Side-chain replacements in a minibinder against a bacterial M23 peptidase domain

A methionine on one of the target's strands marked this site, with leucine, tyrosine and arginine side chains nearby. The target was a bacterial peptidase M23 domain-containing protein, and the binder was a 93-residue minibinder. Every structure and binding outcome described here was computed, not measured.

Target sequence: MPYSTAEGGNKGIDISAARGTPIYAAGAGKVVYVGNQLRGYGNLIMIKHNEDYITAYAHNDTLLVNNGQSVKAGQKIATMGSTDADSVRLHFQIRYRATAIDPLRYLPPQGSKPKC

Starting binder: SDRIYNLKSKKDKRRRERIFERRARKVLRNAPFKEKSKKGRERRRREVLREMRRAFKSFLKRLEKLGRISERRYLRYLGAFLLDGLVDALMNQ

A model of the two together, with the target as the first chain:
Amino acid sequence: MPYSTAEGGNKGIDISAARGTPIYAAGAGKVVYVGNQLRGYGNLIMIKHNEDYITAYAHNDTLLVNNGQSVKAGQKIATMGSTDADSVRLHFQIRYRATAIDPLRYLPPQGSKPKC
Amino acid sequence: SDRIYNLKSKKDKRRRERIFERRARKVLRNAPFKEKSKKGRERRRREVLREMRRAFKSFLKRLEKLGRISERRYLRYLGAFLLDGLVDALMNQ
Repeated sequence: MPYSTAEGGNKGIDISAARGTPIYAAGAGKVVYVGNQLRGYGNLIMIKHNEDYITAYAHNDTLLVNNGQSVKAGQKIATMGSTDADSVRLHFQIRYRATAIDPLRYLPPQGSKPKC
Repeated sequence: SDRIYNLKSKKDKRRRERIFERRARKVLRNAPFKEKSKKGRERRRREVLREMRRAFKSFLKRLEKLGRISERRYLRYLGAFLLDGLVDALMNQ
């Protein structure tokens, strides 16, 4: 599903694959949220990469990281699931200074595109 | 239950406000704020909740333009709103 800035629109992208597909960190950073308290996101991971960027990974089945944990780019952090979703998928967001940005347009030079 | 909200109704607004309060508090209790003391983390949580409350007023006003939505859709909009507030708080630590 594509990114949208409309109210209620998709704040990231959705990627469909088989349940259990490995979810990898888009870049190195520190896990700043692991939980399921945000209805609609299911099992959610957020990673702070630097002062400007956080990435979010929603709908996971298995979470392989804890709050405060450092991760490397490409490290397996979860498995794809359908928690709080109507189908198996990854919901992925990039936040630049808290604002959601279009993942497909933002990071071609750095190669931080999520791999699912 | 898939309750339908009239987004201009004051009665439905009070219900949406109560849901916001309950969920915002729950999210913030679980957030790993970096303040070293328990009192410092509690103060940070109160600060972020105040900020969320201010933003929540504008959020409800923007939703009124949709007219009517299900409770399920409200909860999804609210989830996105709370994510915005949480990300902002976590960027500043």

The binder's third helix lay across that methionine, Met46, while its first helix and the following loop met target Gln37, Leu38, Val32 and Asn67. Each candidate was made from the best design so far and compared with it.

1. The L83T variant showed far poorer predicted binding. Binder Leu83, on the third helix, had rested against target Leu38, Tyr41 and Met46, and with threonine the binder could not be placed reliably. A short, polar, beta-branched side chain probably covered this hydrophobic patch poorly. Leucine stayed.

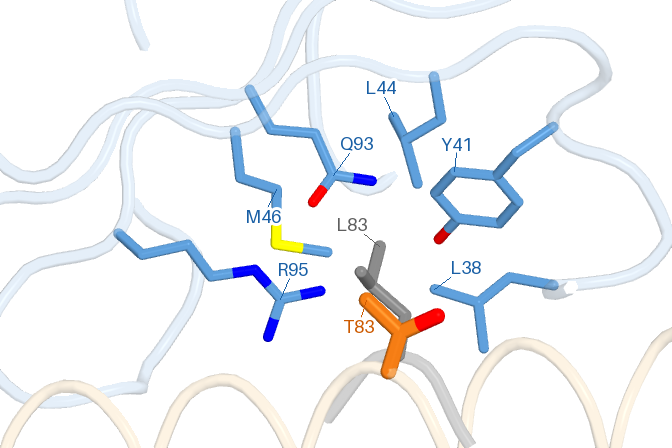
L83T, with the old side chain in gray, the new one in orange, and target residues including Leu38, Tyr41 and Met46 in blue. Throughout, dashed lines are the polar contacts of just the one model drawn; the text counts only contacts that most of the models share.

2. The R62A variant looked like neither a better nor a worse binder in the prediction. Alanine removed the salt bridge from the binder's second helix to target Glu7, and binder Met91 lost contact with target Tyr53. Neither interaction seemed to matter much, and the replacement was not kept.

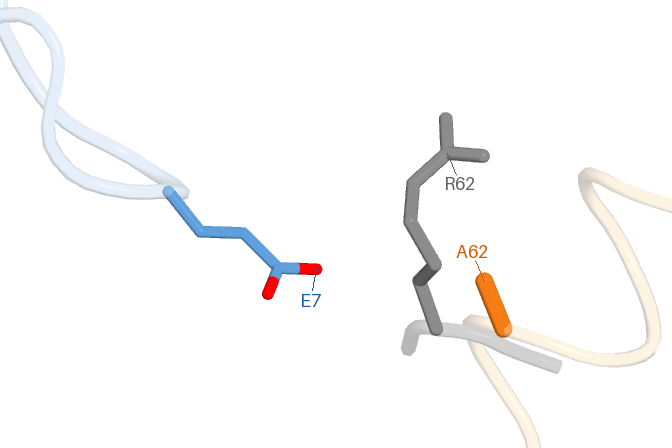
R62A beside target Glu7.

3. Bearing P32S and L83N, the binder was predicted to bind far less strongly. Its loop residue Pro32 had touched target Val32 and Asn67, and its Leu83 the hydrophobic patch, but this candidate had no dependable pose. A polar amide on that patch was a plausible cause, although the replacements were not separated. Both were dropped.

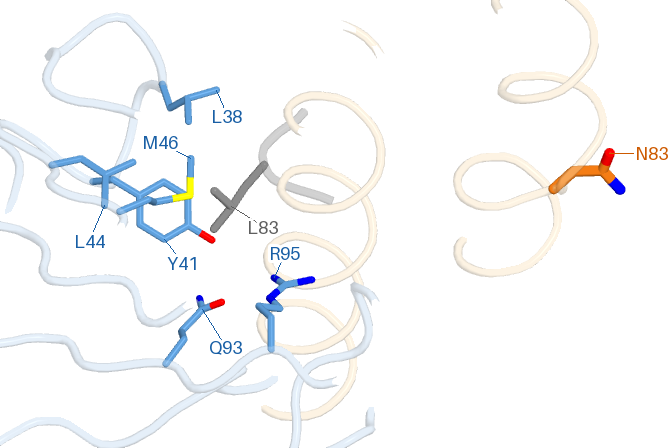
L83N laid onto the earlier design's pose, near target Leu38, Tyr41 and Met46.

4. The D88K variant showed better predicted binding. On the binder's third helix, Asp88 had only grazed target Ala98, whereas lysine lay against it. The longer aliphatic stem may have supplied useful packing, though the charge reversal could also have contributed. This became the best design so far.

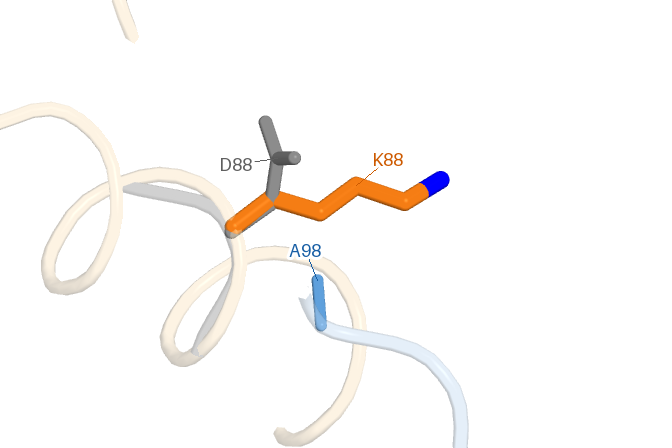
D88K beside target Ala98.

5. The variant with L83F and L90M looked like a better binder again in the model. Binder Phe83 kept leucine's contacts with target Leu38, Tyr41 and Met46 and also reached target Leu44, Ala56, Gln93 and Arg95. Further along the helix, Met90 matched leucine, touching target Val32 and making a backbone hydrogen bond to target Lys48. The ring appeared to fill a pocket more completely, but the gain belonged to the pair, and both were carried forward.

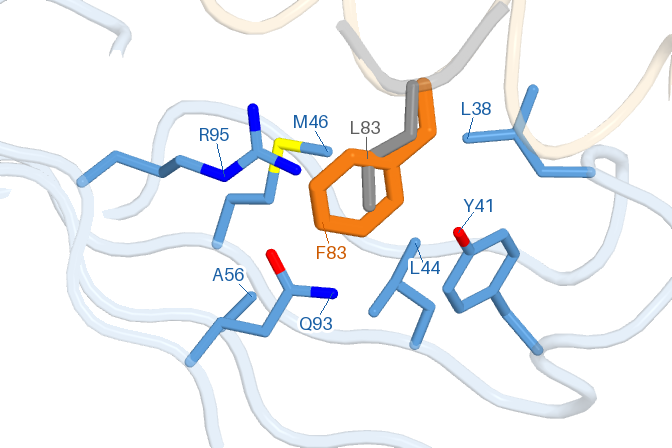
L83F among target Leu38, Tyr41, Leu44, Met46, Ala56, Gln93 and Arg95.

6. Bearing N30R, the binder had about the same predicted binding strength. Its first-helix Asn30 had hydrogen-bonded to target Gln37. Arginine still leaned on that residue, but bonded instead to the backbone of target Val34 and, through its own backbone, to target Asn67. The exchange seemed even, and asparagine stayed.

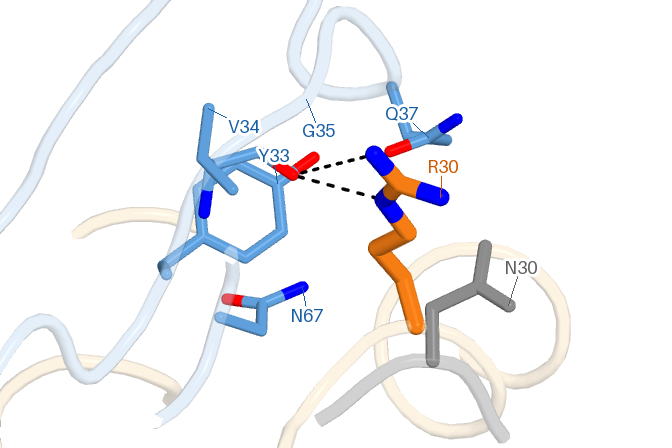
N30R near target Val34, Gln37 and Asn67.

7. The F83Y variant showed poorer computed binding. Binder Tyr83 retained all of phenylalanine's pocket contacts and added a hydrogen bond to target Gln93, so the contacts alone did not explain the loss. Perhaps burying the hydroxyl cost more than that bond repaid. Phenylalanine stayed.

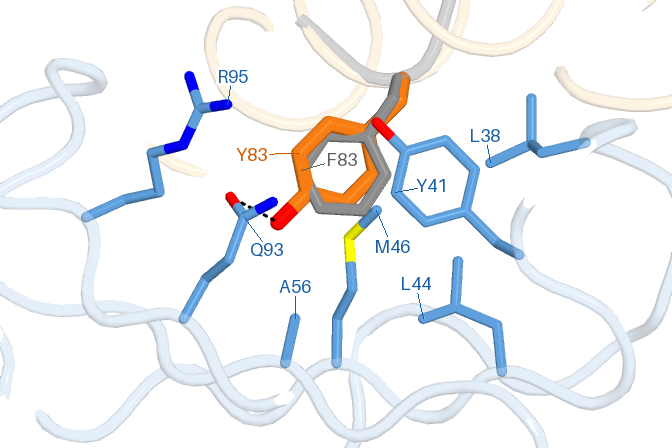
F83Y with target Leu44, Ala56 and Gln93 among its neighbors.

8. The Q93P variant looked no better or worse than the best design so far in the prediction. The binder's terminal Gln93 had by now only brushed target Lys48. Proline sat against that lysine, while binder Pro32 lost contact with target Asn67. These small changes apparently amounted to little, and glutamine was retained.

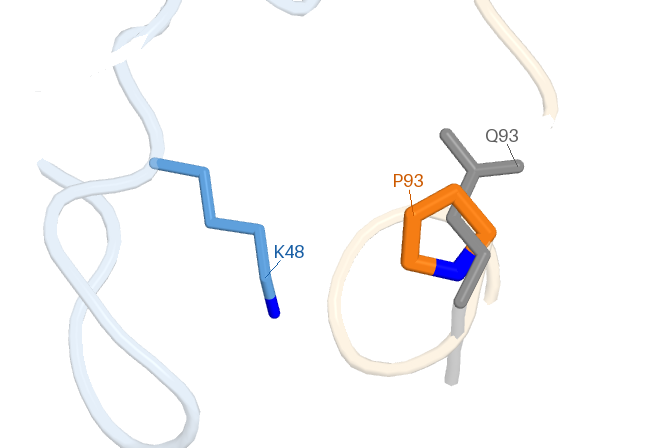
Binder replacement Q93P beside target Lys48.

9. Bearing F83I, the binder was expected to bind far less strongly. Its Ile83 still met target Leu38, Tyr41 and Met46 but no longer reached target Leu44, Ala56, Gln93 or Arg95. Hydrophobicity alone seemed insufficient, since a shorter, beta-branched side chain presumably left part of the pocket empty. It was not kept.

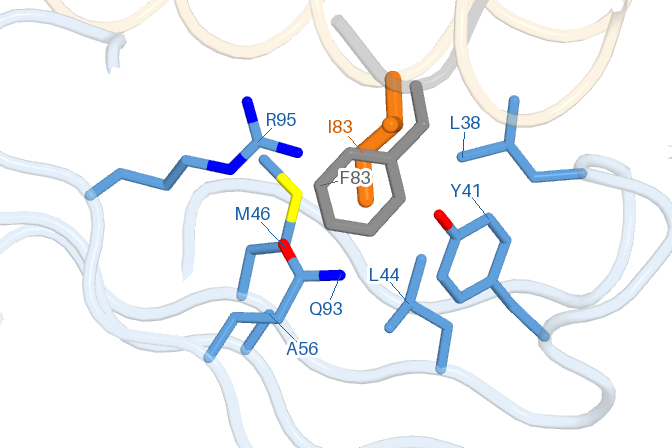
F83I among target Leu38, Tyr41, Leu44, Met46 and Ala56.

10. The variant with V87T and M90L showed poorer predicted binding. On the binder's third helix, Val87 had touched target Met46, Arg95 and Ala98, of which threonine kept only Met46. Binder Leu90 made the same contacts as methionine, and binder Leu82 lost target Leu38. Swapping a methyl for a hydroxyl at position 87 may have loosened the packing, but the reversion at 90 could also have mattered. Neither was kept.

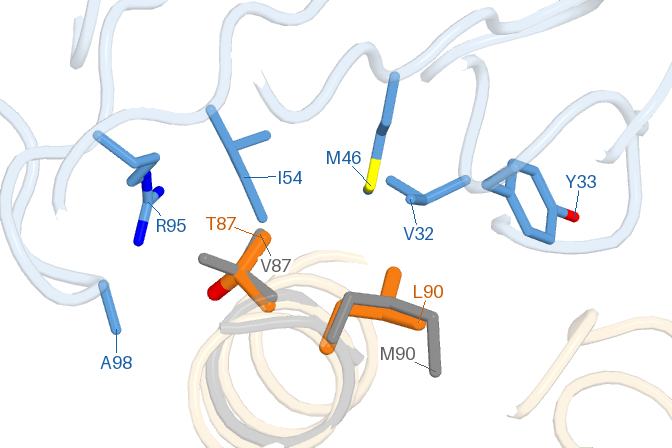
V87T and M90L near target Val32, Met46, Arg95 and Ala98.

11. The variant with R76K and F83I looked like a far worse binder in the model. Binder Arg76, on the third helix, had skimmed target Arg39, Gly40 and Asp84, and lysine skimmed only Arg39. Binder Ile83 again reached just target Leu38, Tyr41 and Met46. Since F83I alone had caused a large drop, it probably accounted for this one. Both were discarded.

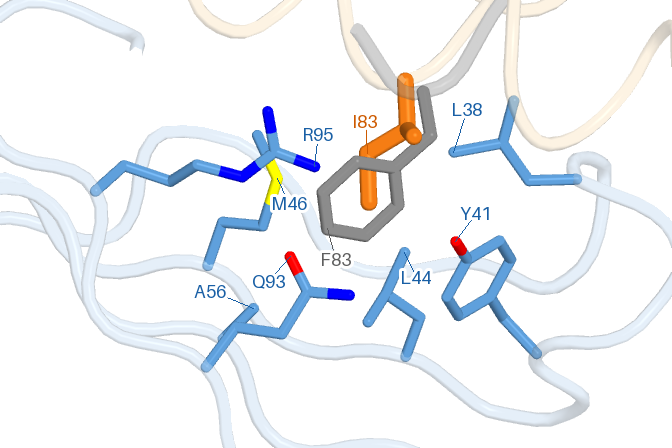
F83I with target Leu38, Tyr41, Met46, Gln93 and Arg95.

12. Bearing L75D, the binder was predicted to bind with essentially unchanged strength. Its third-helix Leu75 had lain against target Arg39, and aspartate kept that contact while adding a salt bridge. The cost of stripping water from the charges may have offset their attraction. Leucine stayed.

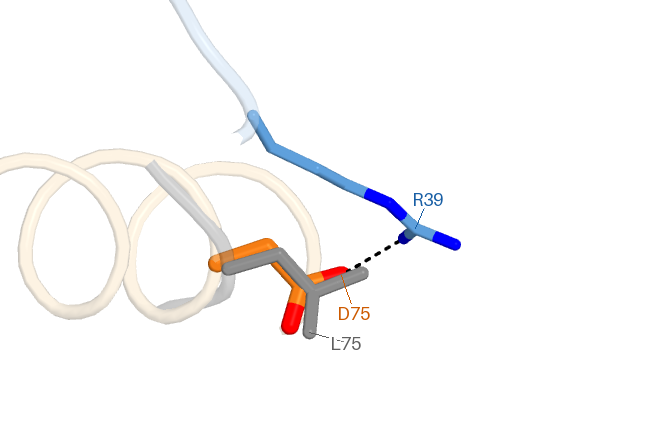
L75D beside target Arg39.

13. The M91A variant showed about the same computed binding. Near the end of the binder's third helix, alanine gave up methionine's packing with target Asp52, Ile54 and Ala98 but preserved the backbone hydrogen bond to target Lys48. The side chain therefore seemed to contribute little, though methionine remained in place.

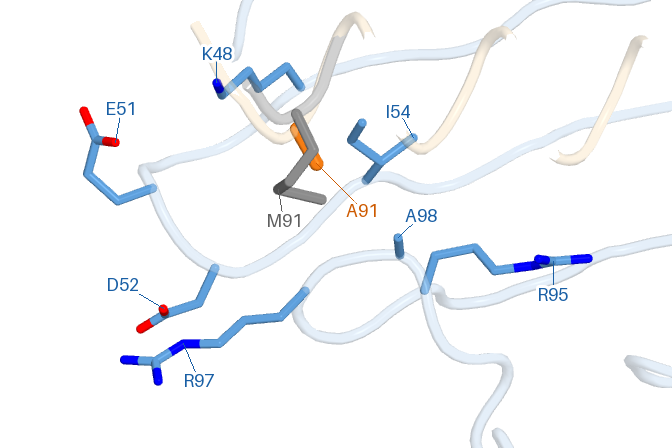
M91A near target Lys48, Asp52, Ile54 and Ala98.

14. The V87K variant looked like a far worse binder in the prediction. Binder Lys87 lost valine's contacts with target Met46 and Ala98 and put its positive charge beside target Arg95. The pose shifted, bringing binder Ala55, Arg62 and Leu63 onto target Ile101, Leu104 and Leu107, respectively. Repulsion and extra length probably disrupted the original fit, and valine stayed.

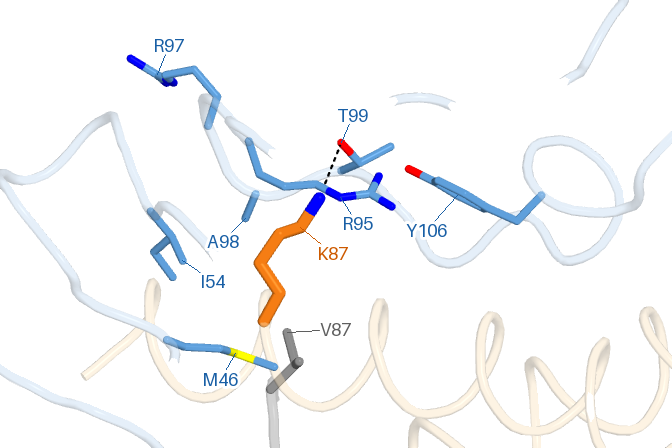
V87K near target Met46, Arg95 and Ala98.

15. Bearing N30K, the binder showed no real change in predicted strength. Its new lysine lost asparagine's hydrogen bond and made only glancing contact with target Gln37 and Asn67. That suggested the bond to Gln37 was dispensable. The replacement was not carried forward.

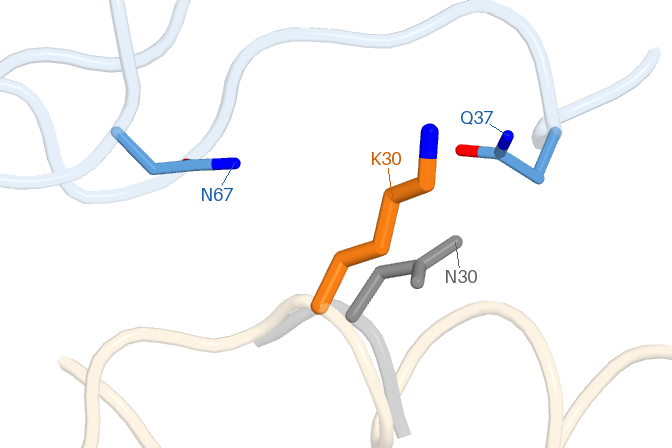
N30K near target Gln37 and Asn67.

16. The N30L variant showed essentially unchanged modelled binding. Binder Leu30 left target Gln37 for Tyr33 and made a backbone hydrogen bond to target Asn67, while binder Pro32 gained contact with target Gly68. Position 30 seemed to accommodate polar, charged and hydrophobic side chains alike. Asparagine stayed.

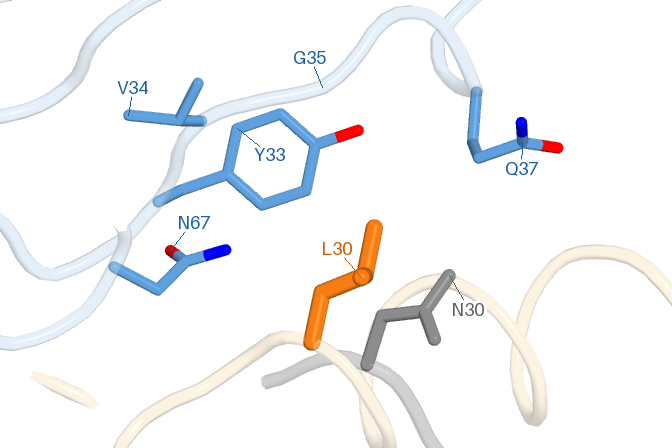
N30L near target Tyr33, Gln37 and Asn67.

17. The P32Y variant looked like a better binder than the best design so far in the prediction. In the binder's loop, Tyr32 kept proline's contacts with target Val32 and Asn67, added target Lys30 and Gly68, and formed a backbone-to-backbone hydrogen bond with target Val32. Tyrosine offers a broad ring and the backbone NH that proline lacks, and either may have helped. It was kept.

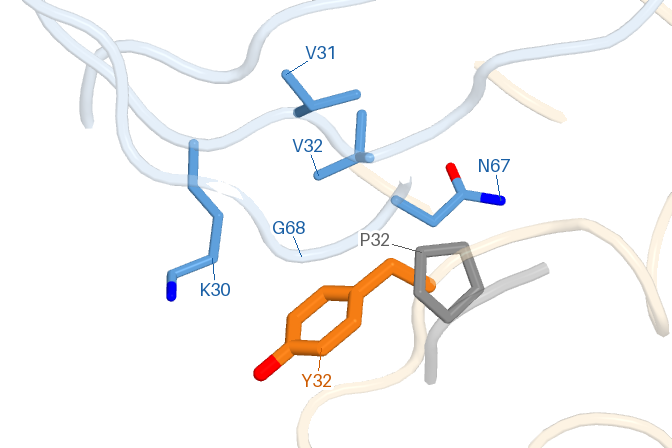
P32Y among target Lys30, Val32, Asn67 and Gly68.

Candidate 17 was the best overall. It carried P32Y, L83F, D88K and L90M, and its predicted binding was far better than that of the starting design, with a confidently modelled interface.

Final binder: SDRIYNLKSKKDKRRRERIFERRARKVLRNAYFKEKSKKGRERRRREVLREMRRAFKSFLKRLEKLGRISERRYLRYLGAFLFDGLVKAMMNQ

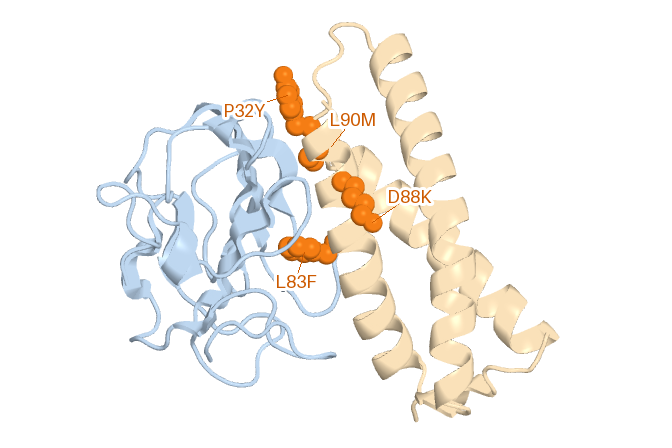
The final complex, with the target in pale blue, the binder in pale orange and the side chains that differ from the start as orange spheres.

The predictions favored a binder anchored by its third helix, with phenylalanine at position 83 in the pocket around target Leu38, Tyr41, Leu44 and Met46, and a small hydrophobic valine at 87 beside target Met46 and Arg95. They also favored lysine over aspartate at binder position 88, and tyrosine over proline at 32, where the loop paired with a target strand. Methionine at binder position 90 accompanied a gain but was never tested alone. The salt bridge from binder Asp84 to target Arg95 was present at both start and finish, but was not probed.

The replacements to avoid, by these predictions, were polar or beta-branched side chains at binder position 83, where even tyrosine's hydroxyl was a setback, and lysine or possibly threonine at 87. Binder positions 30, 62, 75, 91 and 93 tolerated what was tried, and making or breaking a peripheral salt bridge mattered little. Above all, the predictions favored well-shaped nonpolar packing around target Met46.